Biochemist: The target is a toxin from Hyphomicrobiales, possibly just one domain of it, and the binder is an 82-residue minibinder.

Target sequence: MRVRLSAAARRDLSGIWTYSAKRWNEAQADRYVRLFAESFDGLARGSLKGRSADDIRTGYFKLAVGSHLVFYRMGTAGVIEVVRILHKRMDIDRHL

Starting binder: MKLIFSGEVKISKLKKLKIFERIFRRFLKEEDSDEDGYIKYEKIPGSNRLRLYIYVKNNDSKEILSKVRKFLRFIYAIFLKD

Structure prediction before any mutation:
């Protein structure tokens, strides 16, 4: 399977890097963003699987990575579509 | 030298290009790659864009190079892609 990031998810990750770099430092922000790459590779290989998020949006899954939830759905042709990446403490209904 | 990645970058994203380069070099160290990665830029005539090229000596295994290309596409999408 293959992972594709939506434009919104790409902006979410860029913002996560920026926030993390200001709060901690650039080296830790770099490593935090790499955790997402490793998690997406795990989804693509099938070694990781998110939980159902049907209670929020039908057909969605959520995967915890650090302090964030990765929201994704299964697209056509075995493509995993990452839709948003939101902090665990966000009001998910408002931001998804 | 072998070309393993290329992509366009808006000149307005030069700060993000530096972030991209640092993340890439950190990834190479953490994967125990023997590659330094030679990075080249060319201005695209008549535009506000550069073309980024990344070359390696091709000393790593095909598996390592595949991981490197995948990671480059990921960080390009986050920091440099429009």
């Amino acid at each position: 399977m293959r992972v594709r990031l939506s434009a919104a998810a790409r902006r979410d990750l860029s913002g996560i890097w920026t926030y993390s770099a200001k709060r901690w430092n650039e080296a830790q922000a770099d490593r935090y963003v790499r955790l997402f790459a490793e998690s997406f590779d795990g989804l693509a290989r099938g070694s990781l699987k998110g939980r159902s998020a049907d209670d929020i949006r039908t057909g969605y899954f959520k995967l915890a990575v650090g302090s964030h939830l990765v929201f994704y759905r299964m697209g056509t042709a075995g493509v995993i579509e990452v839709v948003r990446i939101l902090h665990k403490r966000m009001d998910i209904d408002r931001h998804l | 030298m072998k070309l393993i990645f290329s992509g366009e970058v808006k000149i307005s994203k030069l700060k993000k290009l530096k972030i991209f380069e640092r993340i890439f070099r950190r990834f190479l160290k953490e994967e125990d790659s023997d590659e330094d990665g030679y990075i080249k830029y060319e201005k695209i005539p008549g535009s506000n864009r550069l073309r980024l090229y990344i070359y390696v000596k091709n000393n790593d295994s095909k598996e390592i190079l595949s991981k490197v290309r995948k990671f480059l596409r990921f960080i390009y999408a986050i920091f440099l892609k429009d």

What is the site like?

Structural biologist: It is a helical surface, with a nonpolar patch around Leu13, Val33, Ala37 and Phe40, the ring of Trp17, and charged residues including Glu26, Asp30, Arg31 and Arg34. The binder faces it with two helices. All structures and binding outcomes here are computed predictions, with nothing measured.

Biochemist: Round one is p.Phe27Tyr/p.Phe79Ile, a change in each binder helix. What happens?

Structural biologist: It is predicted to weaken binding greatly. In the starting binder, Phe27 rests against target Arg34, and Phe79 against target Trp17. The variant cannot be placed reliably, so its contacts are unknown. The added hydroxyl, the lost ring or both could be responsible.

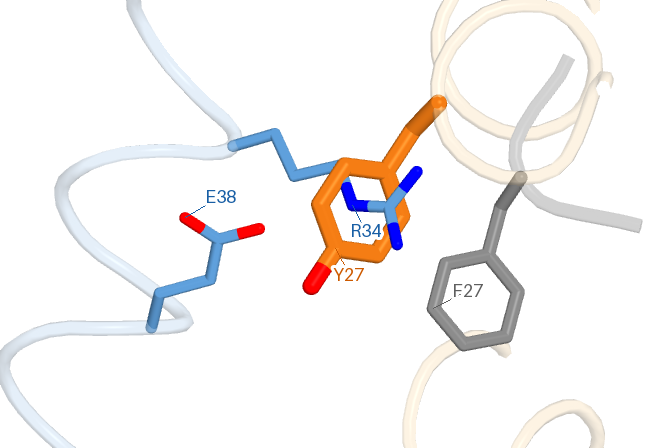
The p.Phe27Tyr change overlaid on the earlier pose, with the old side chain gray, the new one orange, and target Arg34 and Glu38 blue. These views use one predicted model apiece and draw its polar contacts as dashes; only those that persist from model to model count as bonds in the text.

Biochemist: What about p.Phe27Ile/p.Phe79Glu, at the same positions?

Structural biologist: Another large predicted loss, again without a dependable pose. Both rings go, and a carboxylate would probably be a poor partner for target Trp17, though the two changes cannot be separated. The starting design remains the current lead.

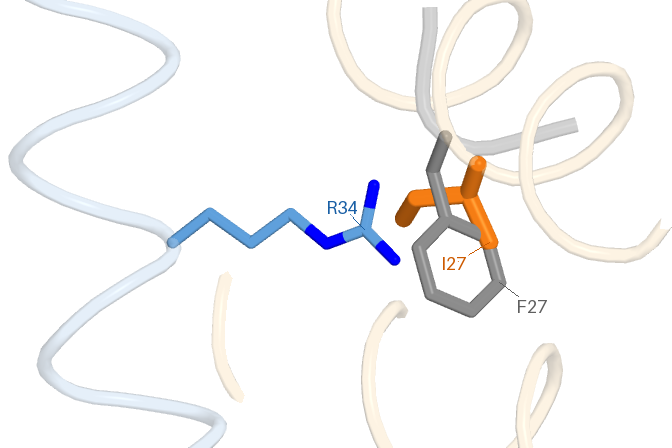
The p.Phe27Ile change overlaid on the earlier pose, beside target Arg34.

Biochemist: Round three is p.Lys2Leu, in the first strand.

Structural biologist: Predicted binding is essentially unchanged. Neither lysine nor leucine keeps up any contact with the target, and the change is set aside.

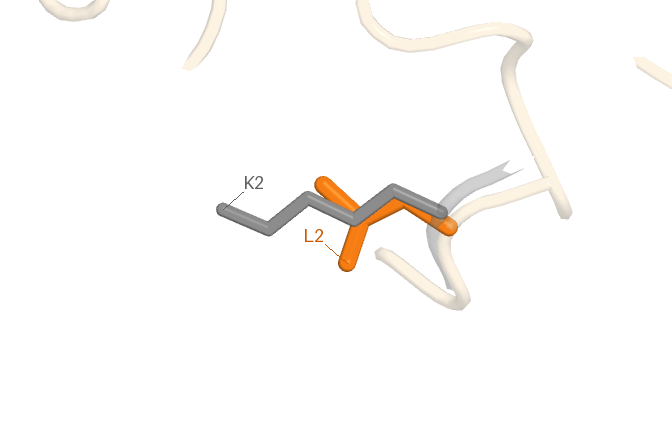
The p.Lys2Leu change, with no target residue close enough to draw.

Biochemist: And p.Ile78Val, in the second helix?

Structural biologist: That is predicted to strengthen binding, and it becomes the current lead. Valine lies against target Leu13 and Ser14, just as isoleucine does. It is still branched and nonpolar but one carbon smaller, so it may fit more comfortably, although the contacts alone do not explain the gain.

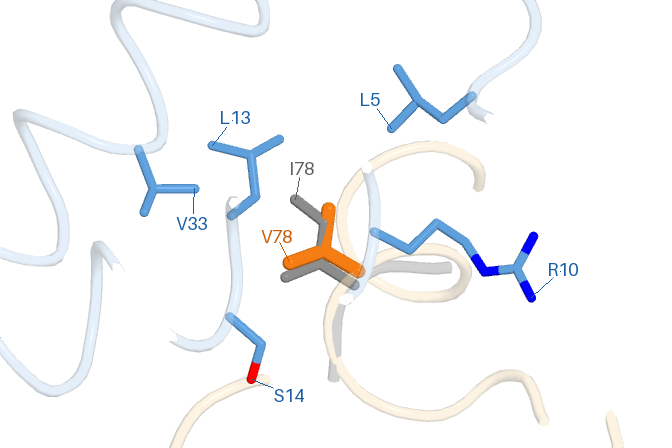
The p.Ile78Val change among target Leu5, Arg10, Leu13, Ser14 and Val33.

Biochemist: Round five brings p.Phe74Trp/p.Val78Tyr, both in that helix. How does it fare?

Structural biologist: The predicted loss is large. Binder Phe74 sits among target Leu5, Leu13, Val33, Phe36, Ala37 and Phe40. Tryptophan gives up Leu13, Val33 and Phe36, reaching target Val3 and hydrogen bonding to Asp41. Binder Tyr78 leaves target Ser14, covers Leu5, Leu13, Val33 and Phe40, and hydrogen bonds to the Ala37 backbone.

Target Ser14 also loses its hydrogen bond with binder Lys16 and now meets binder Phe79. The bulkier pair seems to shift the helix across the patch, and the new hydrogen bonds apparently do not compensate. Phe74 and Val78 stay.

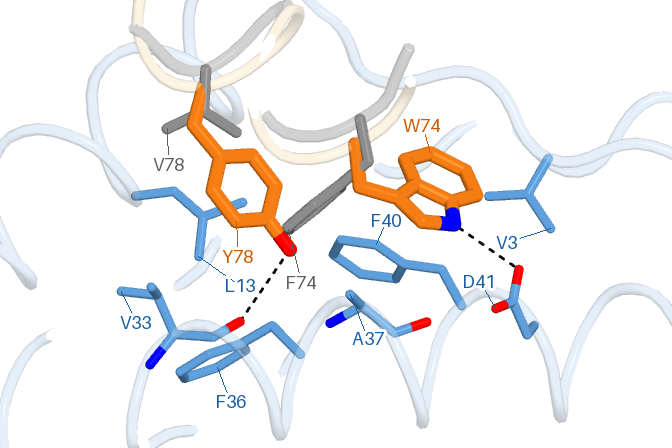
The p.Phe74Trp/p.Val78Tyr changes, with target residues including Leu13, Val33, Ala37, Phe40 and Asp41.

Biochemist: What does p.Arg22Lys/p.Ile23Val do in the first helix?

Structural biologist: It gives a predicted gain, and both changes join Val78 in the current lead. Binder Arg22 leans on target Glu26 and forms salt bridges with Glu26 and Asp30, whereas lysine keeps only the Glu26 bridge. Binder Val23 retains isoleucine's contact with target Asp30 and adds Trp17.

Nearby, binder Arg26 moves off target Ala27 and away from the like charge of Arg31, to lie against Glu26 and bridge with it. Binder Phe71 loses touch with target Ala37. The smaller side chains may let Arg26 find better charge partners, but neither change can be credited alone.

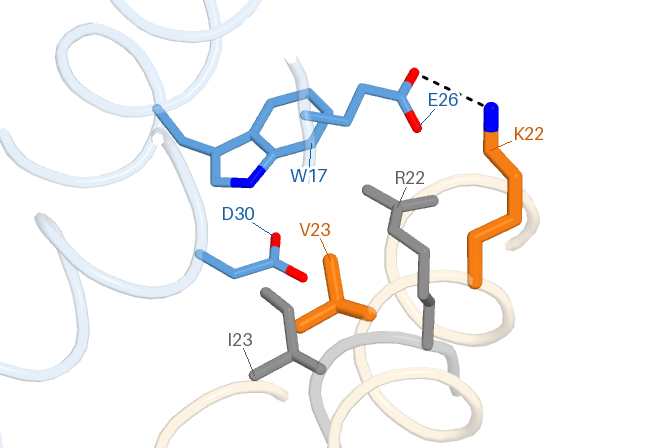
The p.Arg22Lys/p.Ile23Val changes with target Trp17, Glu26 and Asp30.

Biochemist: Round seven is p.Glu30Asp/p.Phe74Arg, one in each helix.

Structural biologist: Binding is predicted to weaken sharply, and no trustworthy pose emerges. In the current lead, binder Glu30 forms salt bridges with target Arg31 and Arg34, which the shorter aspartate might struggle to reach. Arginine at binder position 74 would bring a charge into the nonpolar patch. Either could be costly, and neither is kept.

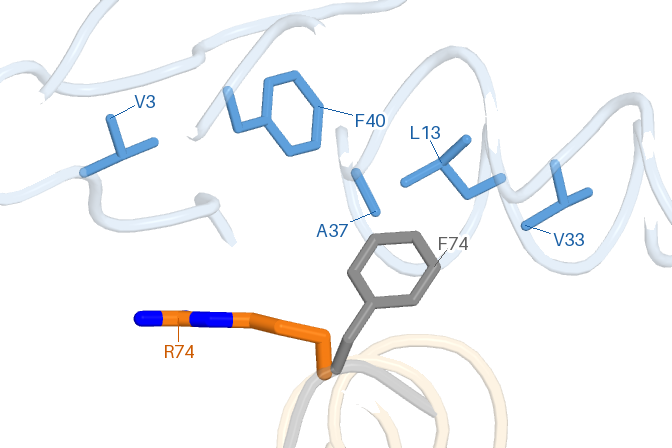
The p.Phe74Arg change overlaid on the earlier pose, with target Val3, Leu13, Val33, Ala37 and Phe40.

Biochemist: How about p.Arg26Tyr, in the first helix?

Structural biologist: That alone produces a large predicted loss, so Arg26 stays. The arginine pairs with target Glu26 and Asp30, and a neutral tyrosine cannot form those salt bridges. Lost charge pairing is the likely cause, though the variant's placement is too uncertain to say what the ring does.

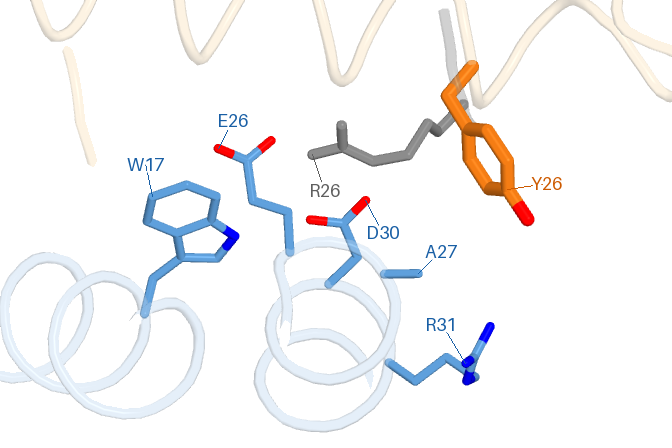
The p.Arg26Tyr change overlaid on the earlier pose, near target Trp17, Glu26, Ala27, Asp30 and Arg31.

Biochemist: Round nine is p.Lys16Arg/p.Phe27Asn, in the same helix. What comes of it?

Structural biologist: It is predicted to weaken binding and is dropped. Binder Arg16 preserves lysine's hydrogen bond to target Ser14, while Asn27 trades the ring's packing against target Arg34 for a hydrogen bond. Binder Arg26 also picks up target Ala27, and binder Phe79 picks up Ser14. A broad ring may suit Arg34 better than a small amide does, but the change at position 16 could contribute.

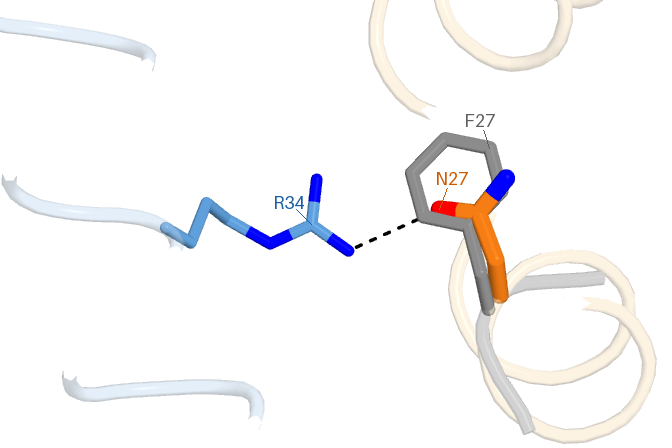
The p.Phe27Asn change beside target Arg34.

Biochemist: And p.Glu30Asn/p.Phe71Ile, across the two helices?

Structural biologist: A large predicted loss, with no convincing bound arrangement, so the current lead stands. Asparagine removes the charge that binder Glu30 offers target Arg31 and Arg34, and isoleucine removes the ring that binder Phe71 lays against Arg34. Both rounds that alter Glu30 fare badly, which suggests it matters, but each includes a second change.

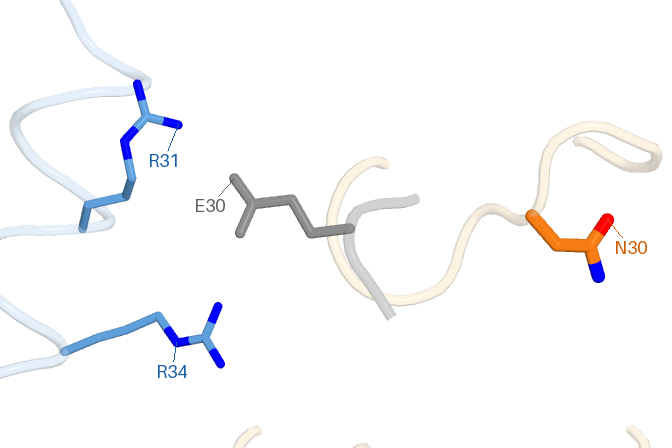
The p.Glu30Asn change overlaid on the earlier pose, with target Arg31 and Arg34.

Biochemist: Round eleven is p.Arg51Met/p.Phe71Tyr, in the third strand and second helix.

Structural biologist: Predicted binding stays about level, and the pair is not adopted. Binder position 51 has no lasting target contact with either side chain. Tyr71 rests on target Arg34 as phenylalanine does, so its hydroxyl appears to add little.

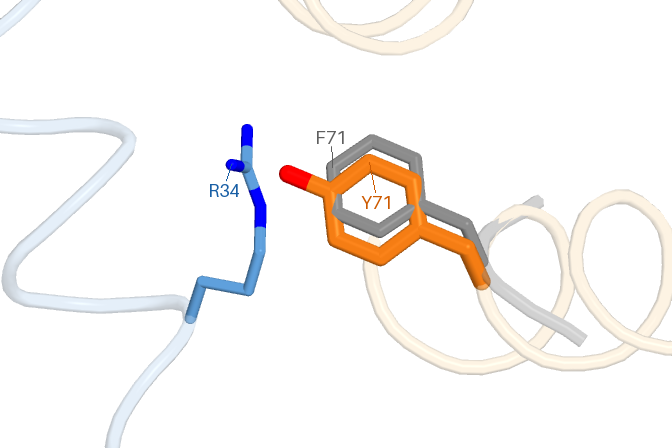
The p.Phe71Tyr change beside target Arg34.

Biochemist: What about p.Ser12Thr/p.Arg51Met, pairing a loop change with that strand change?

Structural biologist: There is no appreciable predicted difference. Neither binder position engages the target steadily, before or after, and the current lead holds.

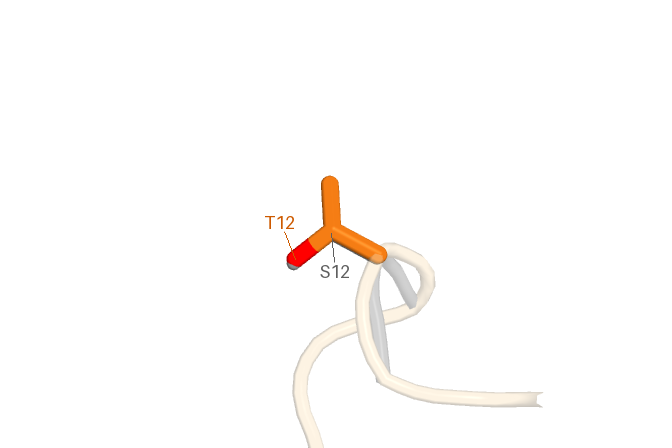
The p.Ser12Thr change, with no target residue near enough to show.

Biochemist: Round thirteen is p.Lys43Pro, in the second strand.

Structural biologist: The prediction hardly moves. Proline can disturb a strand because it lacks a backbone amide hydrogen, but neither residue has a stable contact with the target here. Lys43 remains.

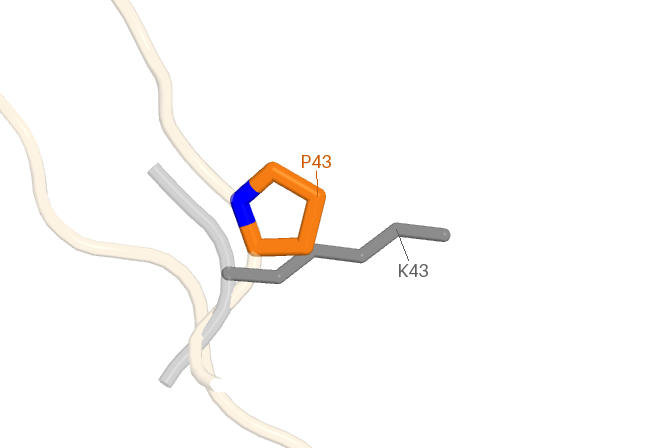
The p.Lys43Pro change, with no target residue within drawing range.

Biochemist: How does p.Tyr53Lys/p.Lys81Gln do, in the third strand and the C-terminal loop?

Structural biologist: It is neutral for predicted binding and is not carried forward. Binder position 53 makes no persistent contact either way. Gln81 still touches target Arg10 and removes lysine's like charge beside it, but the backbone hydrogen bond between binder Ala77 and Arg10 disappears. Those effects may cancel.

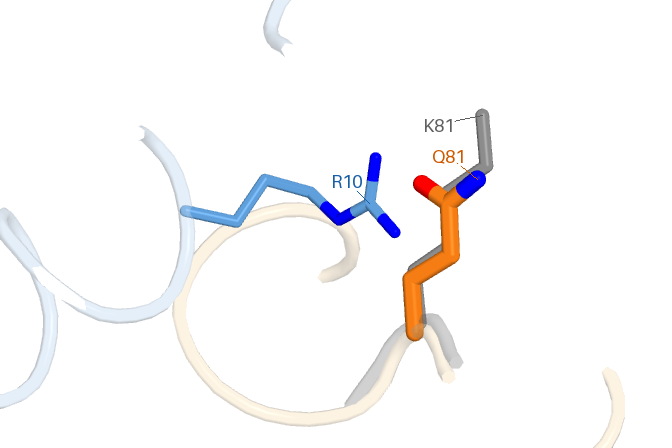
The p.Lys81Gln change next to target Arg10.

Biochemist: Round fifteen is p.Phe71Tyr by itself.

Structural biologist: Binding is predicted to stay much the same. The ring still meets target Arg34, so tyrosine looks like an acceptable substitute. Binder Ala77 again loses its backbone hydrogen bond to target Arg10, with little apparent cost. The current lead keeps Phe71.

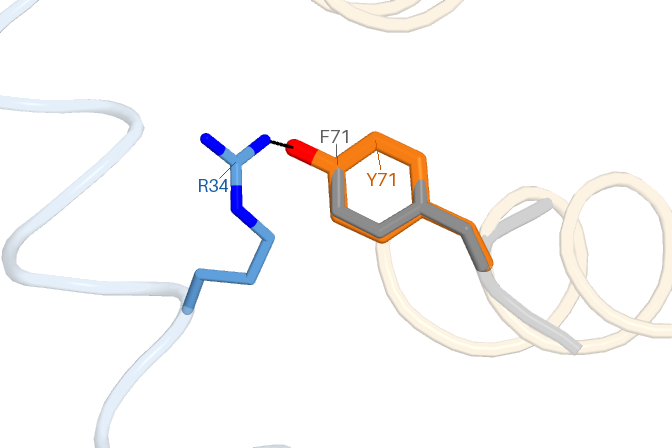
The p.Phe71Tyr change with target Arg34.

Biochemist: And p.Ile19Val/p.Phe71His, one in each helix?

Structural biologist: Neither a predicted gain nor a loss, so neither change is kept. Binder Val19 maintains isoleucine's contact with target Trp17, and His71 keeps a ring against target Arg34. Binder Glu31 loses its salt bridge to Arg34, while binder Arg26 gains contact with target Ala27.

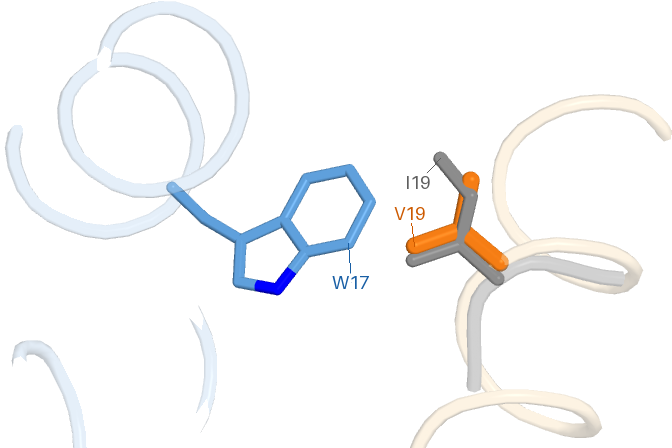
The p.Ile19Val change beside target Trp17.

Biochemist: Which design comes out best overall?

Structural biologist: The one carrying p.Arg22Lys/p.Ile23Val/p.Ile78Val, which is predicted to bind more strongly than the starting design and has a confidently modelled interface.

Its sequence is: MKLIFSGEVKISKLKKLKIFEKVFRRFLKEEDSDEDGYIKYEKIPGSNRLRLYIYVKNNDSKEILSKVRKFLRFIYAVFLKD

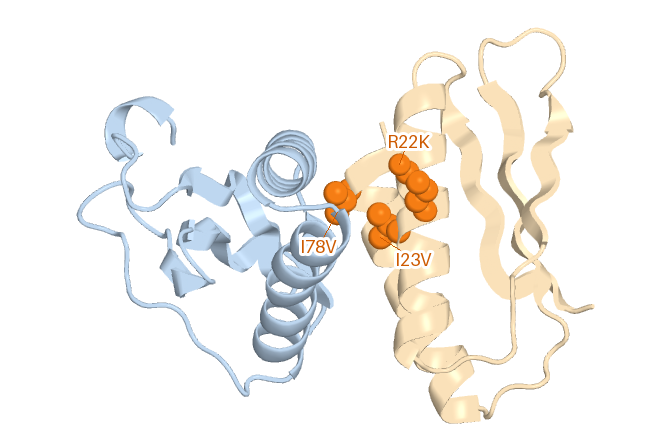
The whole final complex, with the target pale blue, the binder pale orange and the side chains that differ from the start as orange spheres.

Biochemist: So what does this target want from a binder?

Structural biologist: The predictions favor matched charges along the binder's first helix: Lys22 and Arg26 toward target Glu26, Arg26 also toward Asp30, and Glu30 toward target Arg31 and Arg34. Of these, Arg26 has the most direct support. They also favor nonpolar side chains of the appropriate size, with binder Phe74 on the nonpolar patch, a small Val78 against target Leu13 and Ser14, and binder Ile19, Val23 and Phe79 around target Trp17. Beside target Arg34, they favor phenylalanine at binder position 27 and a ring at 71, where tyrosine and histidine also appear tolerated.

They argue against replacing binder Arg26 with tyrosine and, on the evidence of paired changes only, against enlarging positions 74 and 78 together, putting a charge at 74 or 79, shortening or neutralizing Glu30, or giving up Phe27 and Phe79. The strand and loop changes tried offer no predicted benefit.